# Antibody recognition of a response regulator

The target was a response regulator: MPYRVLIVEDEIIVATEIEYVIEEMGYESVGIAADQKSALAHATQADIALVDLNLRDGPTGINIGKILAQTHGVTVAFLTANPSQLGDGVAGALGVMPKPATERDIRELMEYAAARRRAADARPPRRLRAFSSNDASLA

The starting antibody Fv, numbered sequentially along each chain (H: heavy, L: light; target residues unprefixed): VH: EVQLQESGAELVRPGTSVKMSCKAAGYTSTNDRFGWVKQRPGHGLEWIGDINPTYGVANYNEKFKGKATLTADTSSSTAYMQLSSLTSEDSALYYCARRTVTGGKILEYWGQGTLVTVSA VL: DIVMTQSPASLSASVGETVTITCRASENVRFALTWYQQKQGKSPQLLVYNAKKLAEGVPSRFSGSGSGTQFSLKINSLQPEDFGSYYCQHRFSDPKTFGTGTKLEIK

Here is the predicted structure of the unmutated complex.
């Protein structure tokens, strides 16, 4: 079964470009959400989510990403012009890639996300700042 | 009604260049891609590359890098392919195709092809 | 490059028969497999995308199956308009290579 992908992005040209690429790769678009309410309405239907930080309802992307990853088990990657806003990262998310992203960037990010869902070995894409997968240990 | 109008047949000499066009009518989308495909008798179909006219970004089959140059003009909904340093191996029918993703569905339209004949 | 190999290269069949054409990819292309039909003297037309999804307007007698490296196009109850050439293409990565082609001829 192909993985289902939620695109959380309020810039329609960017969102439709991402949707084009993931559909070409054979993934299934669940939809494009431009705010927190619509993004979370798709949470149970998504396997992977690509999440921007600044959306139609403000800078809600960090919280969207947290809920999708931590509550719904969605594989989350952030795609944003403002990657520094994520600081050391979000627990449960894969990482952040800066915008603008090329078609190649989106393809590489999708391959990495899919591999991580299968628990397969994979290197993060060059343009992805990967977050630590270690939840634990010492503060 | 969606139609792709390709430019007419070309009879050209070796070592020259040719530029062909593919104009889309009856439909506009900001993120469609124009793809280009070569067909020679006995050789099937070969993917040359595609271009996103919104960003002006082209992707090429490595075999055609340096041979083909893809450009696009969003204001006229027209894509172009230039073939350089022509040889007899470039004699072929060249198709353009436009792929669109709408609501998770793929739609695809093809032109009728541009015949290029390279003759000494 | 990912090499796409089709089988058979040619096939003769009668109207009303059911035929299956296969496509093998040299590397895993997930579901990113497209089928085209090309009738003599015409442009290719999209039949199936993402391995299994029928394109708009394609009759339900066509079906695609498979994933990864092995794919099939099945045509139930052949009609006169189904004769022509069939190509697979992967779109997983660049180059988006086509298969070698299968010519379906009337017996």

Structures and effects on binding alike were computed, not measured, each verdict reflecting how a structure prediction model judged the interface.

## 1. H:V101N/L:F92K

H:V101N/L:F92K came out far behind the starting design in the prediction. H:V101 had rested against E19, Y20 and E23, while L:F92 lay against E111 and hydrogen-bonded to R107 through its backbone. With both side chains made polar, the antibody could not be placed reliably, suggesting that at least one nonpolar contact mattered.

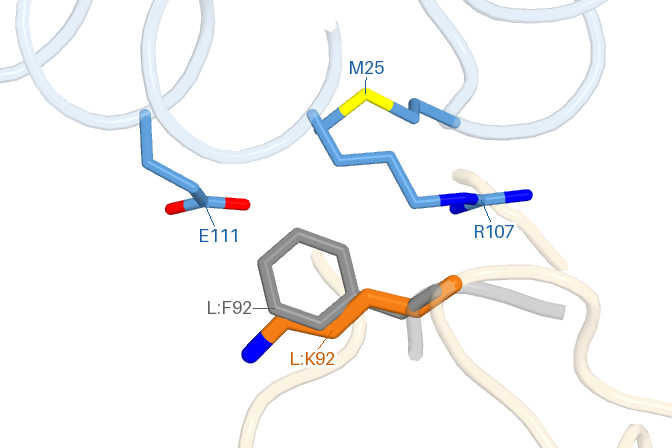
L:F92K beside M25, R107 and E111, with the old side chain gray, the new one orange and target residues blue. Here and below, any dashes link polar atoms that lie close in one sampled model; the text counts only contacts that most of the models share.

## 2. H:G104Y/H:I106P

H:G104Y/H:I106P was predicted to be strongly deleterious. H:G104 had only grazed E19 and E23, and H:I106 only E23, yet no dependable binding mode remained. Such light contacts hardly explained the loss; removing glycine or introducing proline may have distorted CDR-H3.

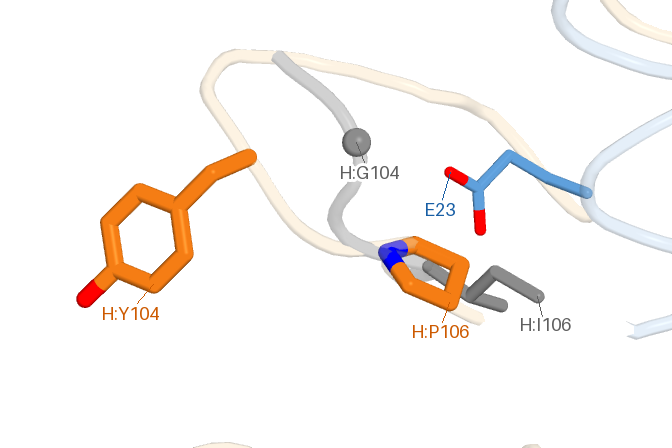
H:G104Y/H:I106P near E23, with the variant overlaid on the earlier pose.

## 3. H:R99M/L:N50M

The H:R99M/L:N50M design was expected to be a much weaker binder. H:R99 had lain against Y20 and formed a salt bridge with E24, while L:N50 touched G26 and hydrogen-bonded to the side chain and backbone of E23. Methionine offered neither charge nor a hydrogen-bond donor to this acidic patch, plausibly explaining why no convincing complex emerged.

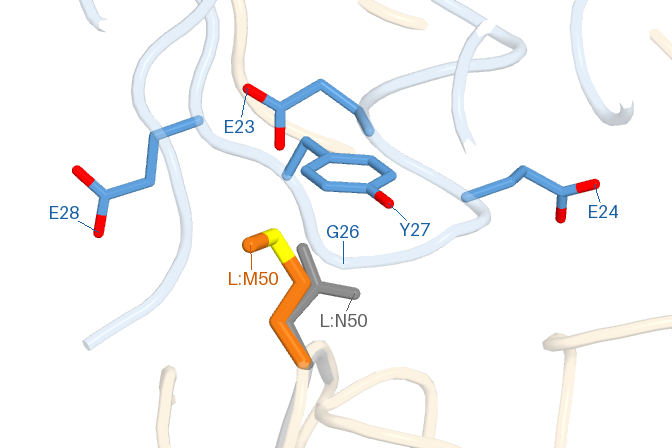
L:N50M overlaid on the earlier pose, among E23, E24, G26, Y27 and E28.

## 4. H:V57L/L:F92Y

H:V57L/L:F92Y was predicted to boost binding and replaced the starting design as the incumbent. L:Y92 kept the backbone bond to R107 and the contact with E111, while also reaching M25 and hydrogen-bonding to E111. Neither residue at H:57 touched the target consistently. The visible gains belonged to tyrosine, but the benefit could not be assigned to either swap alone.

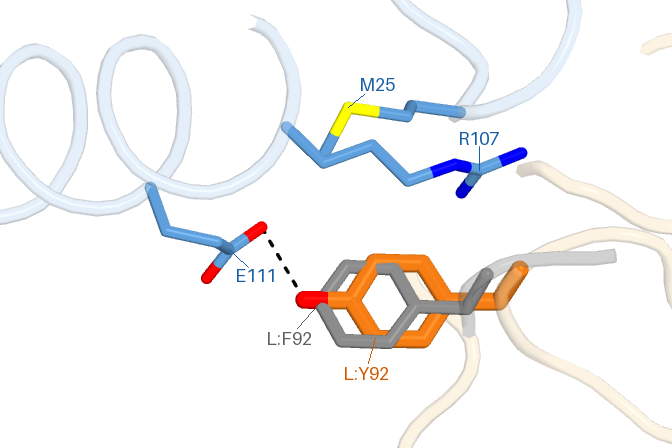
L:F92Y with M25, R107 and E111.

## 5. L:N50Y/L:Y92S

By the score, L:N50Y/L:Y92S was far inferior to the new incumbent. L:Y50 leaned on E23 and still hydrogen-bonded to it, but lost the bond to its backbone. The small L:S92 retained only its backbone bond to R107, giving up M25 and E111. Either loss could have outweighed the easing of a repulsion between L:R30 and R118.

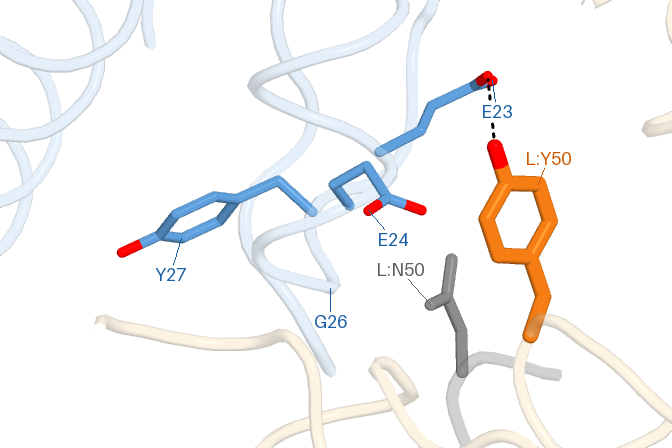
L:N50Y beside E23, E24, G26 and Y27.

## 6. H:R33T/H:V101R

H:R33T/H:V101R was predicted to diminish binding sharply, and the antibody's placement became uncertain. Threonine could not reproduce the salt bridges from H:R33 to E17 and E103, and had less reach toward Y20. Although arginine at H:101 matched E19 and E23 in charge complementarity, it may have been too long for valine's place against Y20.

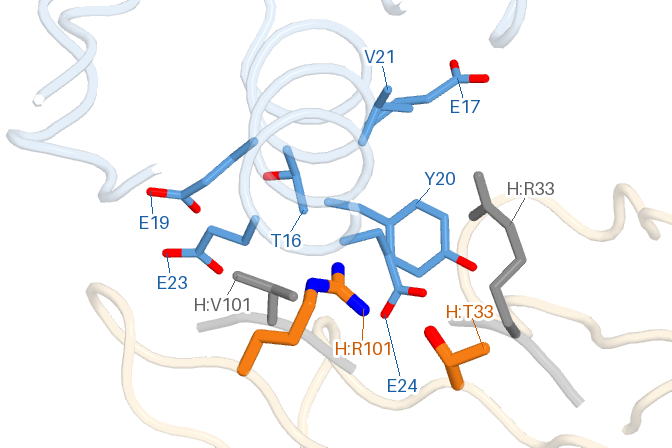
H:R33T/H:V101R with T16, E17, E19, Y20, V21, E23 and E24.

## 7. H:N31D/L:F31L

H:N31D/L:F31L fell far behind in the prediction. H:N31 had sat against T16, whereas aspartate merely brushed T16 and Y20, bringing a probably unwelcome negative charge to an acidic helix. L:L31 kept phenylalanine's contact with P2 but not with M1 or G26. Elsewhere, L:N50 lost a hydrogen bond to E23, and E103 gained both a salt bridge with L:K96 and a like-charged neighbor in L:D94.

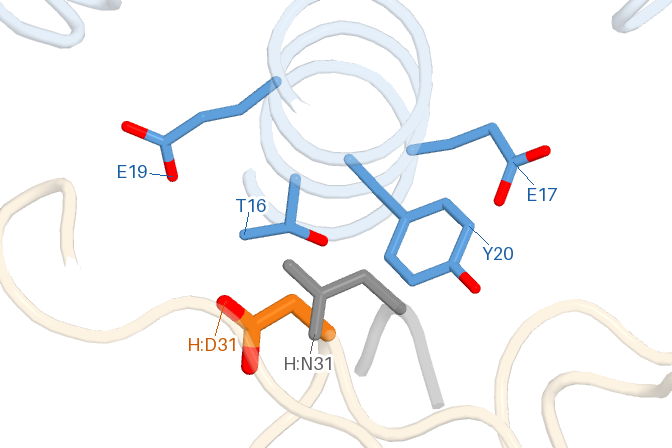
H:N31D near T16, E17, E19 and Y20.

## 8. L:R91N/L:Y92F

A weaker binder was expected from L:R91N/L:Y92F. L:N91 still touched E24 and made a backbone hydrogen bond to R107, but arginine's salt bridge with E24 was gone. L:F92 lost the M25 contact and the hydrogen bond to E111. Poorer pairing with the target's carboxylates was a likely cause.

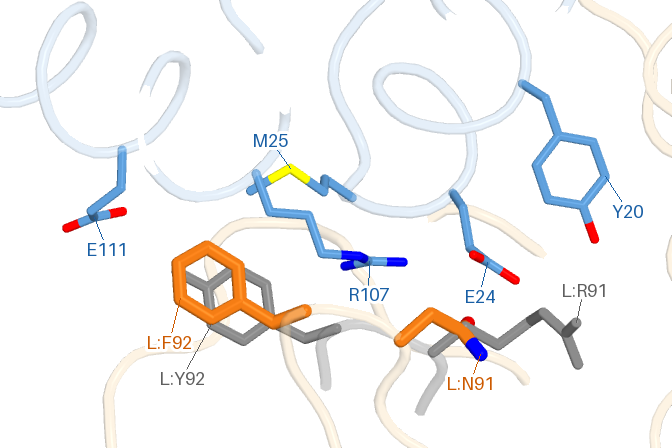
L:R91N/L:Y92F with Y20, E24, M25, R107 and E111.

## 9. H:N59G/H:V101T

The prediction rated H:N59G/H:V101T as strongly deleterious. Glycine gave up only a glancing contact with E103. Threonine, close to valine in size but more polar, kept Y20 while losing E19 and E23, and L:N50 lost a hydrogen bond to E23. This suggested a preference for a nonpolar H:101, although glycine might also have loosened CDR-H2.

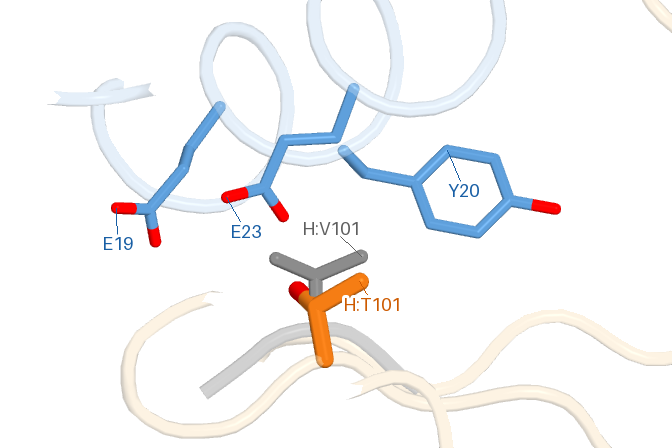
H:V101T beside E19, Y20 and E23.

## 10. H:S29F/L:Y92F

H:S29F/L:Y92F was predicted to be roughly neutral, and the incumbent stayed. H:29 made no lasting target contact before or after. L:F92 lost the hydrogen bond to E111 but still lay against M25 and E111 and kept its backbone bond to R107. Unless H:S29F compensated indirectly, the ring mattered more than its hydroxyl, pointing to L:R91N as the costlier swap in design 8.

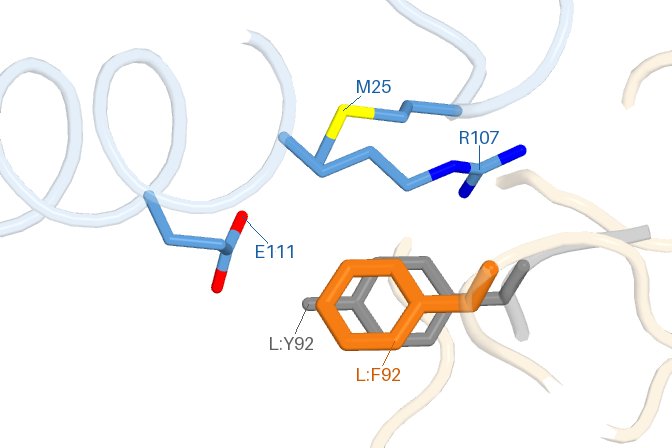
L:Y92F with M25, R107 and E111.

## 11. H:N31H/L:S93D

H:N31H/L:S93D came out ahead in the prediction and became the incumbent. Histidine left T16 to rest against E19 and hydrogen-bond to E23. Where L:S93 had skimmed R107, aspartate settled against R104 in a salt bridge, suiting that basic patch.

The antibody also shifted. H:V101 reached E24, L:N50 bonded to the E24 backbone and L:E27 paired with R104, while the contacts of H:R33 with E103, H:Y55 with E17 and H:R99 with Y20 lapsed. The gain could have come from either swap or from the overall rearrangement.

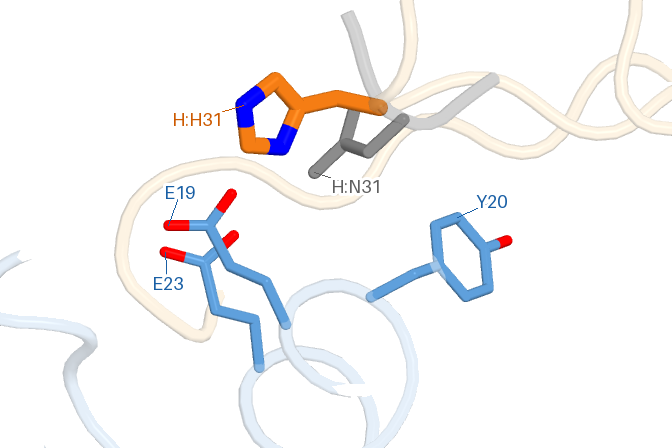
H:N31H near E19, Y20 and E23, with the old binder overlaid on the new pose.

## 12. L:D94Y/L:K96Y

L:D94Y/L:K96Y was inferior to this incumbent by the score. Both tyrosines hydrogen-bonded to E103, replacing a repulsion from L:D94 but also a salt bridge from L:K96. Neither these neutral partners nor a new salt bridge between L:R30 and E111 appeared to make up for the original charged residues.

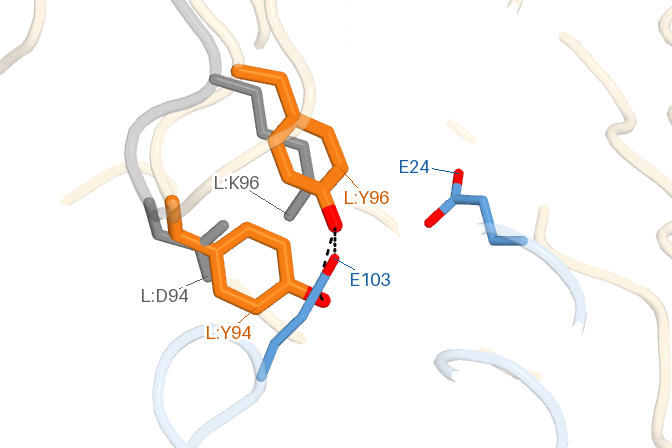
L:D94Y/L:K96Y with E24 and E103.

## 13. L:V29I/L:D94Y

L:V29I/L:D94Y was predicted to diminish binding. Isoleucine gained a faint contact with M25, and L:Y94 lay against E103 and hydrogen-bonded to it. The antibody moved, bringing H:H31 to T16 and H:Y55 to I13 and E17, but separating H:T30 from T16, H:V101 from E24 and L:E27 from R104. Those losses may have outweighed the local relief of repulsion.

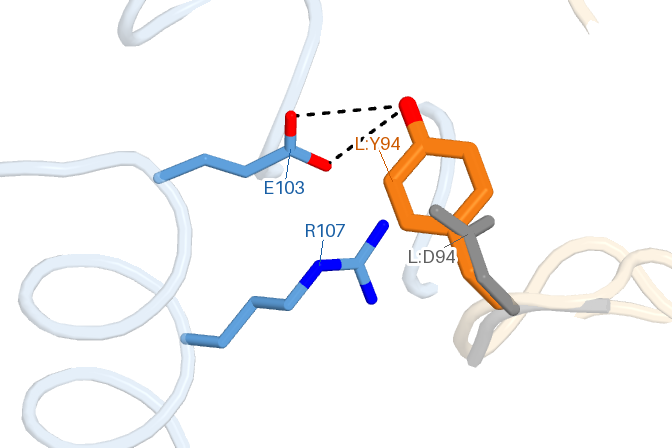
L:D94Y near E103 and R107, with the old binder overlaid on the new pose.

## 14. H:N52S/L:D94Y

H:N52S/L:D94Y trailed the incumbent in the prediction. The shorter serine lost asparagine's hydrogen bond to E17, while L:Y94 again engaged E103. Although H:R33 regained E103, the pose shifted and the same H:T30, H:V101 and L:E27 contacts disappeared. This recurrence cast suspicion on the shared tyrosine swap, though it was never tested alone.

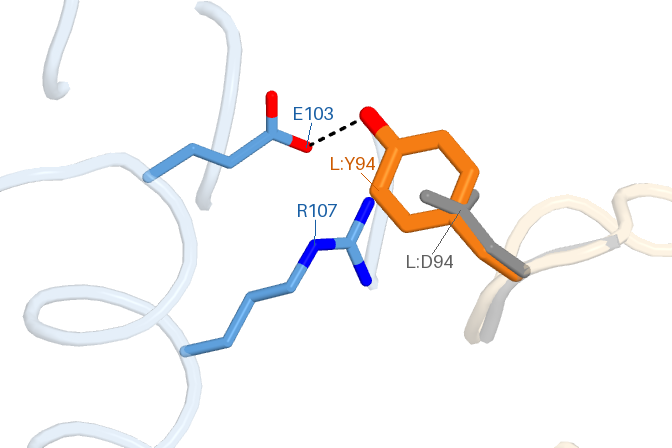
L:D94Y beside E103 and R107, with the earlier binder superimposed on the new pose.

## 15. H:N52S/L:R30L

H:N52S/L:R30L came out about level in the prediction and was not carried forward. H:S52 only brushed E17, without the hydrogen bond. Leucine nestled against R107, E108 and E111, where L:R30 had just grazed the glutamates. Further contacts formed with I13, R104 and R107, but L:E27 lost its R104 salt bridge and L:Y92 its contact with R107. Gains and losses apparently cancelled.

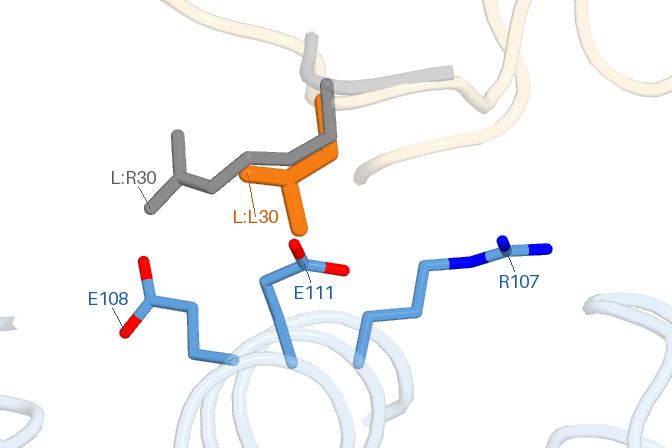
L:R30L with R107, E108 and E111.

## What the predictions favored

Design 11 was the best overall. It carried H:N31H/H:V57L/L:F92Y/L:S93D and was expected to be a far stronger binder than the start.

Its sequence was: VH: EVQLQESGAELVRPGTSVKMSCKAAGYTSTHDRFGWVKQRPGHGLEWIGDINPTYGLANYNEKFKGKATLTADTSSSTAYMQLSSLTSEDSALYYCARRTVTGGKILEYWGQGTLVTVSA VL: DIVMTQSPASLSASVGETVTITCRASENVRFALTWYQQKQGKSPQLLVYNAKKLAEGVPSRFSGSGSGTQFSLKINSLQPEDFGSYYCQHRYDDPKTFGTGTKLEIK

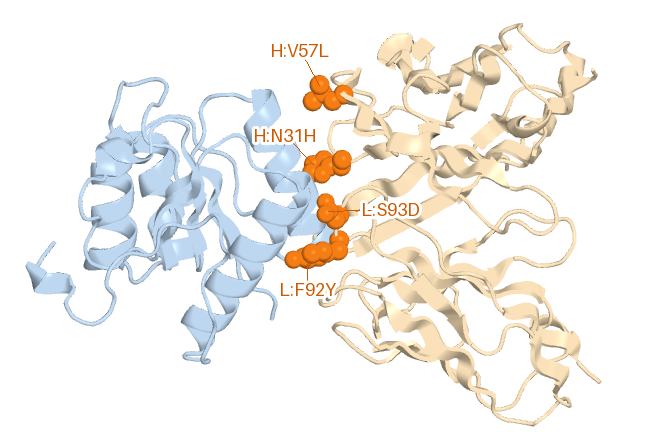
The final complex, with the target pale blue, the binder pale orange and side chains differing from the start as orange spheres.

Along the target's acidic helix, the predictions favored positive charges and hydrogen-bond donors: H:R33 and H:N52 at E17, H:H31 at E23, and H:R99, L:R91 and L:N50 at E24. Among these, the H:N52 bond seemed expendable when other contacts formed. A compact, nonpolar H:V101 fitted against Y20, E23 and E24.

On the helix running from E103 to E111, they favored matched charges, with L:K96 at E103 and L:D93 and L:E27 at R104. They also favored an aromatic ring at L:92, which finally lay against R104, R107 and E108.

Because swaps came in pairs, the things to avoid remained inferences: polar replacements at H:101, nonaromatic ones at L:92, bulky ones at L:50, acid at H:31, loss of the salt-bridging arginines, and changes to the backbone freedom of CDR-H3. Every design with L:D94Y also came out behind in the prediction, a warning that removing a local repulsion need not improve the whole interface.